Shaping a nanobody against a GP-PDE domain from Alistipes

The target is a GP-PDE domain-containing protein from Alistipes, possibly just one domain of it. The site is a mostly helical surface.

Target: MEYIAFDYTTCKRIVNALPGAMVQYLNGDLAPAAVRQDGIGGIDYRFSAYSGNPGWVKEAHVNGMVTNVWTVDTVQDMMTCIAWGMDFITTNNPETLKELLTRTFVSAN

Starting nanobody: QVQLVESGGGLVQAGGSLRLSCAASGSISDASLMGWYRQAPGKQRELVAAITNTGLTYYADSVKGRFTLSRDNAKNTVYLQMNSLKPEDTAVYYCNVVSYLQYWGQGTQVTVSS

Here is the predicted structure of the unmutated complex.
Amino acid sequence: MEYIAFDYTTCKRIVNALPGAMVQYLNGDLAPAAVRQDGIGGIDYRFSAYSGNPGWVKEAHVNGMVTNVWTVDTVQDMMTCIAWGMDFITTNNPETLKELLTRTFVSAN
Amino acid sequence: QVQLVESGGGLVQAGGSLRLSCAASGSISDASLMGWYRQAPGKQRELVAAITNTGLTYYADSVKGRFTLSRDNAKNTVYLQMNSLKPEDTAVYYCNVVSYLQYWGQGTQVTVSS
Repeated sequence: MEYIAFDYTTCKRIVNALPGAMVQYLNGDLAPAAVRQDGIGGIDYRFSAYSGNPGWVKEAHVNGMVTNVWTVDTVQDMMTCIAWGMDFITTNNPETLKELLTRTFVSAN
Repeated sequence: QVQLVESGGGLVQAGGSLRLSCAASGSISDASLMGWYRQAPGKQRELVAAITNTGLTYYADSVKGRFTLSRDNAKNTVYLQMNSLKPEDTAVYYCNVVSYLQYWGQGTQVTVSS
């Protein structure tokens, strides 16, 4: 069972009440290491939070966290998220994202 | 903090070729995206091609098969080989690097005459 919340106190309450639940914090105002210190295993931040803090995907991964980003609709931003190593990309254009990911295996060059 | 040096634009006849290059000076992360946008008069700027540090590449449908993007990570340089140029390729081409921050070149004019 996965849980997401904008309210940080709510995230902490869920993790304490349901040990082992995957909880992802949404608000985007805390560095991944701080979020992990409170037992929260994931972040699910808006794109601008990551673009303003480019090292946060790497920081989250070093701390064993799962990363998700929203809402990423342009090819440039999709490619940027892929370059960062984002685990999950939330998009209104899933066909575009799928095409980008499959092109890596069939590049004409 | 990062400067982009673009070269290779100019005037060419339809069917001809040009090679654009863009060298990034300064520190860029190993998780970076480099590429090219273009903007024709009266049109919105559009992504032409992009390449990650690991070699993942994207080409706009309008240039696929004619343009080849390559990247030299040791030199932080990206190259756009443009073959079989058409008048529709006429535009200002902008180098773009996304690293710690996003950086843009000053633009180089490519003009394809019929």

Numbering is sequential along each chain, not by an antibody scheme. The site includes the target's helical stretches around Y50, from V75 to W84 and around L100, with adjoining loops. All structures and outcomes here are predictions, and real binding may differ. The starting nanobody, which cannot be placed reliably on the target, is our first running best.

1. We begin with L to S at position 56, in CDR2, and computed binding goes down. A greasy side chain becomes small and polar, but neither version has a dependable pose, so contacts cannot explain the drop.

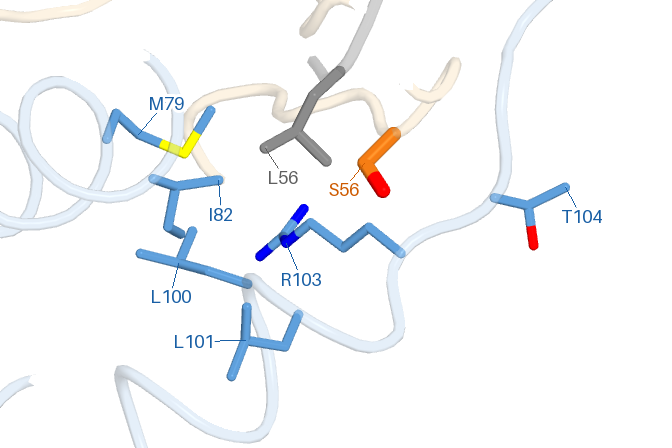
L to S at position 56 near target M79, I82 and T104, with the old side chain gray, the new one orange and target residues blue. Here and below, any dashes link polar atoms that lie close in one sampled model; some don't hold up in repeat predictions, and the text doesn't count them.

2. Next come L to I at position 33, in CDR1, and Y to T at position 100, in CDR3. The pair is computed to be unfavorable. One mutation moves a branch point and the other removes an aromatic ring. With the placement still uncertain, we cannot say which matters.

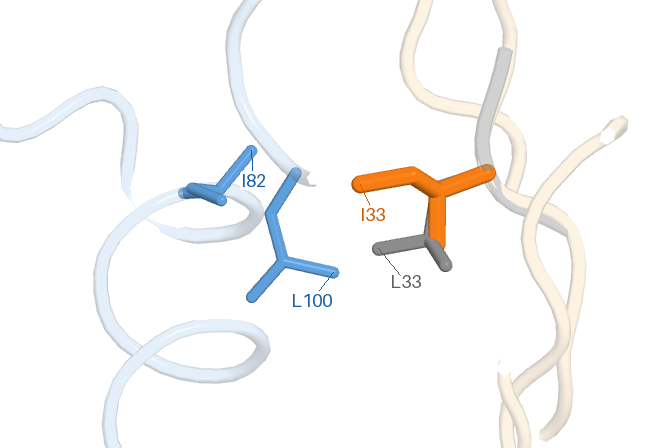
L to I at position 33 with target I82 and L100, the old binder laid onto the new pose.

3. This variant combines L to N at position 33, T to V at position 52 and L to I at position 56. Computed binding goes down. Again there is no trustworthy interface to interpret, and the starting design stays.

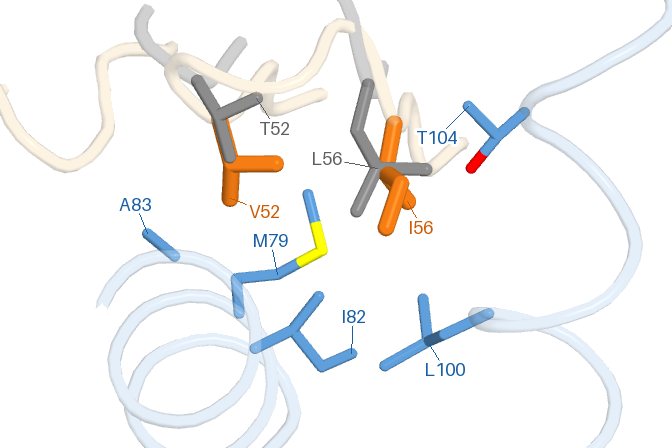
L to I at position 56 and T to V at position 52, with target M79, I82, A83 and L100.

4. V to Y at position 98, in CDR3, is computed to be favorable. A defined pose appears, with the new ring resting against target F47 and T80. Tyrosine probably reaches a surface that the short valine cannot. This variant becomes the running best.

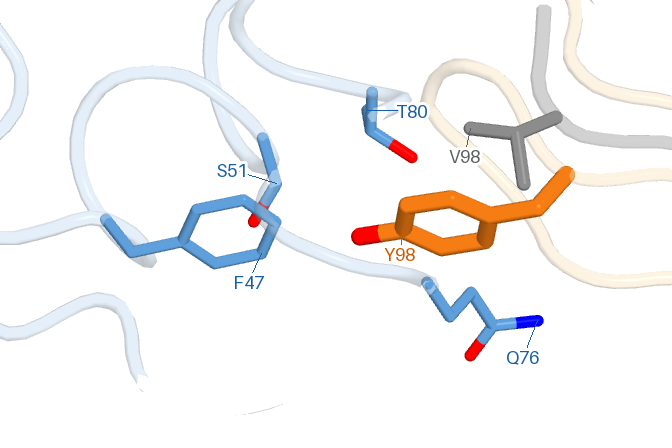
V to Y at position 98, with target F47, S51, Q76 and T80.

5. With Y to W at position 58, in CDR2, and Q to N at position 102, in CDR3, computed binding goes down sharply. In the running best, binder Y58 lies against target V75, M79 and L100, while binder Q102 hydrogen-bonds to target Q76. The variant has no reliable pose, and either mutation could be responsible.

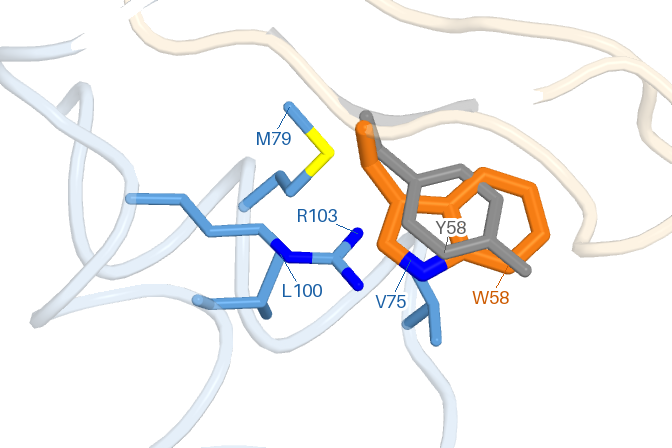
Y to W at position 58, with target V75, M79, L100 and R103.

6. Now take T to I at position 52, S to Y at position 99 and Y to T at position 100. Together they are computed to be unfavorable. The isoleucine adds target I82 to existing contacts with M79 and A83. Position 99, which only grazed target T80 and W84, finds no steady partner as tyrosine. Binder Y100 had lain against target S51, P54 and W84 and hydrogen-bonded to W84, whereas threonine keeps only P54. Binder A31 also loses target W84, and binder Y98 loses target F47. A weakened grip around the target's tryptophan is a plausible cause, though no mutation is isolated.

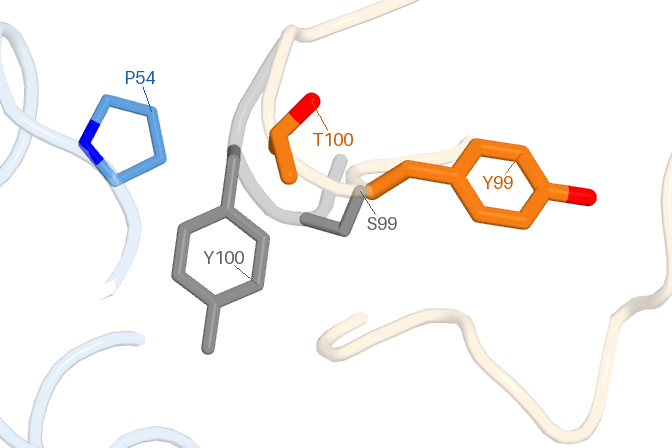
Y to T at position 100 and S to Y at position 99, with target P54, the old binder laid onto the new pose.

7. Y to W at position 58, alone this time, leaves computed binding about level. Tryptophan covers the same target V75, M79 and L100, so this hydrophobic patch seems to accept either ring. The running best keeps its tyrosine, and suspicion for variant 5 shifts to position 102.

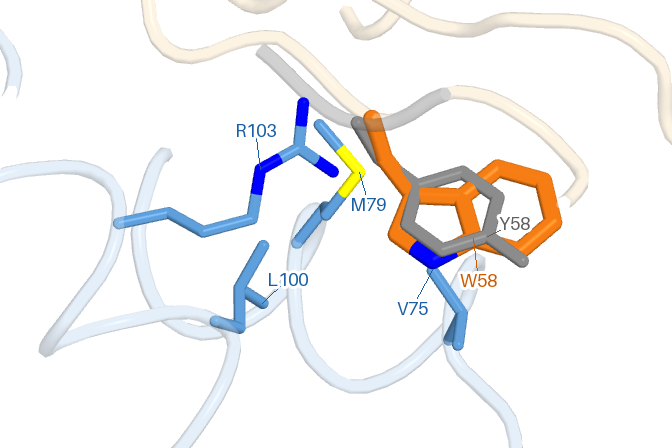
Y to W at position 58 on its own, with target V75, M79, L100 and R103.

8. For I to L at position 51 with G to E at position 55, both in CDR2, computed binding goes down steeply. The original residues merely brush the target, at M79 and A108 respectively, yet the pose becomes uncertain. Such light contacts explain little, and the loop's own shape may depend on these residues.

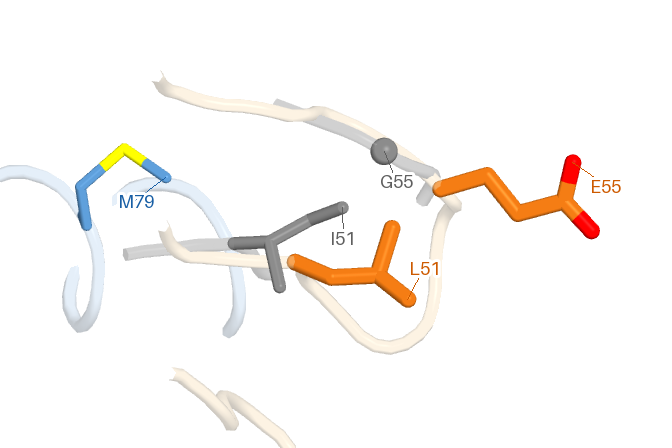
G to E at position 55 and I to L at position 51, with target M79.

9. A to P at position 50, I to D at position 51 and Y to E at position 100 are computed to be strongly unfavorable. Binder A50 had sat against target M79, and binder Y100 against S51, P54 and W84; now no pose is dependable. Proline could distort the strand, aspartate puts charge in a normally buried spot, and glutamate lacks the ring. Any of these might contribute.

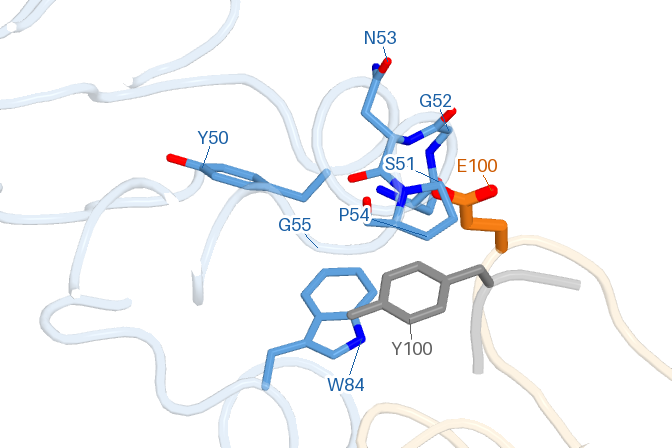
Y to E at position 100, with target Y50, S51, P54 and W84, the variant laid onto the earlier design's pose.

10. Here is Q to N at position 102 by itself, and computed binding goes down sharply. The glutamine hydrogen-bonded to target Q76; with asparagine, the nanobody cannot be placed with confidence. The amide is the same but the side chain is shorter, so it may fall short with these particular neighbors. This mutation is enough to account for variant 5.

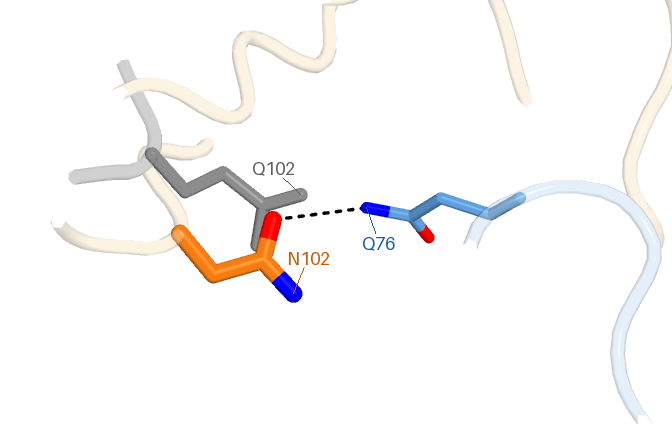
Q to N at position 102, with target Q76.

11. G to Y at position 55 with L to R at position 56 is computed to be highly unfavorable. Binder L56 had nestled against target M79, I82 and T104, and the variant no longer settles there reliably. Arginine likely suits that largely nonpolar surface poorly, although replacing the flexible glycine could also be costly.

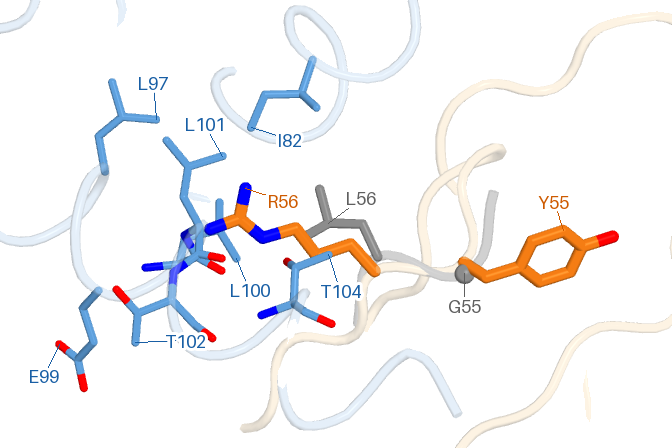
L to R at position 56 and G to Y at position 55, with target I82, L100 and T104, the variant laid onto the earlier design's pose.

12. On changing Y to S at position 58, computed binding goes down by a wide margin, and the pose becomes doubtful. Serine is presumably too small and polar to cover target V75, M79 and L100. Since tryptophan is tolerated, the broad ring seems to matter more than the hydroxyl.

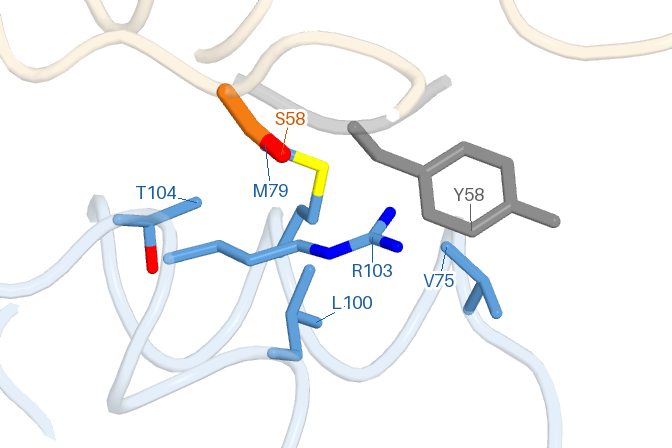
Y to S at position 58, with target V75, M79, L100 and R103.

13. This variant makes T to V at position 52, T to N at position 57 and Y to V at position 58. It is computed to be very unfavorable. Binder T52 had touched target M79 and A83, binder T57 only skimmed M79, and binder Y58 covered the hydrophobic patch. No clear pose remains. The result fits a need for a ring at 58, but the other mutations may share the cost.

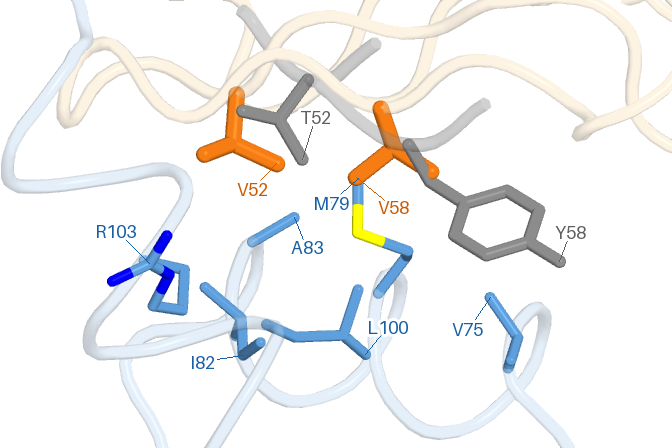
Y to V at position 58 and T to V at position 52, with target V75, M79, A83 and L100.

14. With L to V at position 33 and Y to R at position 98, computed binding goes up. The smaller valine keeps target M79 but gives up Q76. Arginine leaves target F47 and T80 to lie along Q76 and form a salt bridge with D77, while binder T52 loses target A83. The charge pair may outweigh the lost packing, but we cannot divide the credit. Both mutations enter the running best.

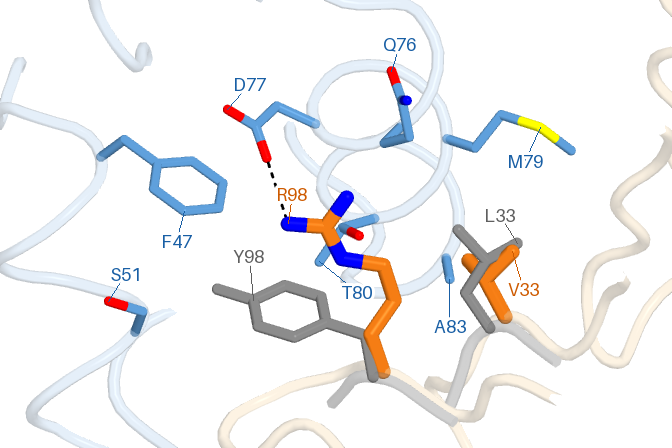
Y to R at position 98 and L to V at position 33, with target F47, Q76, D77, M79 and T80.

15. Next are S to I at position 32, R to Y at position 98 and Q to N at position 102. The combination is computed to be favorable. In CDR1, serine hardly reached target A83, whereas isoleucine settles against T80 and W84, a good match for a nonpolar side chain. Binder Y98 trades the salt bridge for a hydrogen bond to target S51 and contact with T80. Binder Q102 had no steady partner in the running best, but asparagine now hydrogen-bonds to target Q76, so its effect appears to depend on context.

Elsewhere, binder T52 regains target A83, binder Y100 takes over from S99 in hydrogen-bonding to target W84, and binder A31 loses W84. Binder D61 comes near the like-charged target E99. No single mutation can claim the gain, and all three are carried forward.

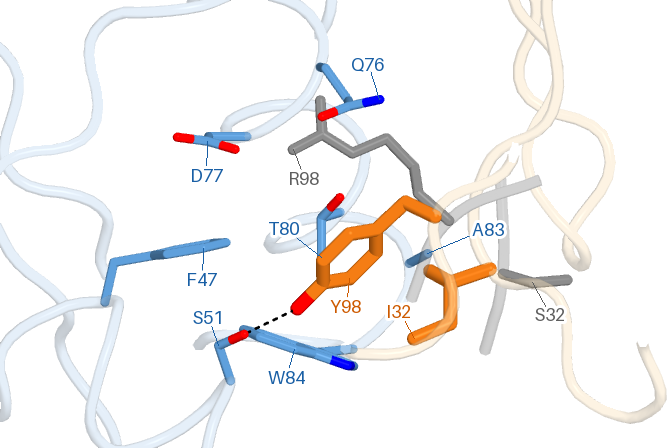
R to Y at position 98 and S to I at position 32, with target S51, D77, T80 and W84.

16. T to I at position 52 is computed to be strongly unfavorable. As in variant 6, isoleucine adds target I82 to M79 and A83. Binder Y37 gains a hydrogen bond to target Q76, and binder N53 meets target A83 and bonds to its backbone. However, binder I32 loses target T80, and binder V33 and A50 both lose target M79. The extra bulk probably shifts the nanobody, costing central packing that the new contacts do not repay.

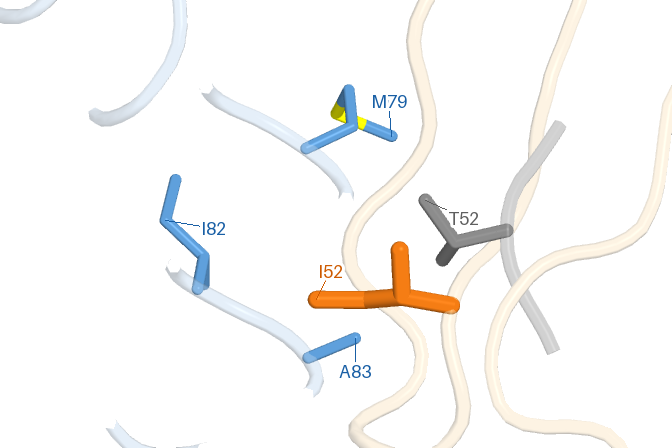
T to I at position 52, with target M79, I82 and A83.

The best design overall is variant 15, with far better predicted binding than the start and a confidently modelled interface. It carries I32, V33, Y98 and N102.

Final nanobody: QVQLVESGGGLVQAGGSLRLSCAASGSISDAIVMGWYRQAPGKQRELVAAITNTGLTYYADSVKGRFTLSRDNAKNTVYLQMNSLKPEDTAVYYCNVYSYLNYWGQGTQVTVSS

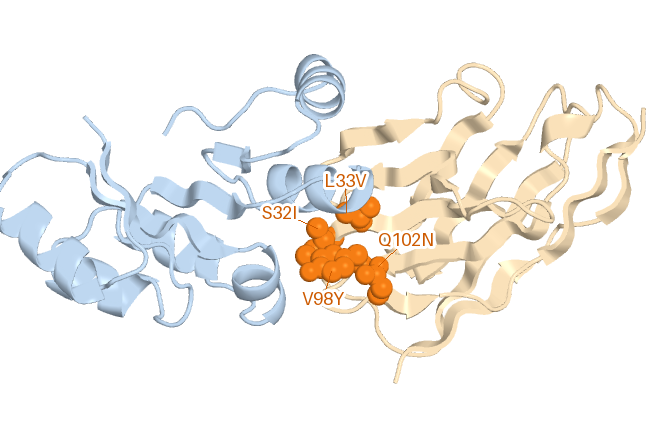
The final complex, with the target pale blue, the binder pale orange and side chains that differ from the start as orange spheres.

So what does this target want? The predictions favor a close, largely nonpolar fit around target M79, supplied by binder V33, A50, T52, L56 and Y58. Position 58 prefers a large aromatic ring over target V75 and L100, while 52 does better with threonine than isoleucine. Around target T80 and W84, the favored design uses a hydrophobic I32 and tyrosines at 98 and 100, which combine packing with hydrogen bonds. Position 98 also accommodates arginine, paired with target D77.

Polar contacts complete the modelled interface: binder N96 and N102 hydrogen-bond to target Q76, and framework K64 forms a salt bridge with target E99. The better amide at 102 depends on the surrounding sequence. The predictions argue against a small side chain at 58 or extra bulk at 52. Less firmly, because those mutations came in groups, they discourage removing the ring at 100, putting charge at 56, or disturbing binder A50, I51 and G55.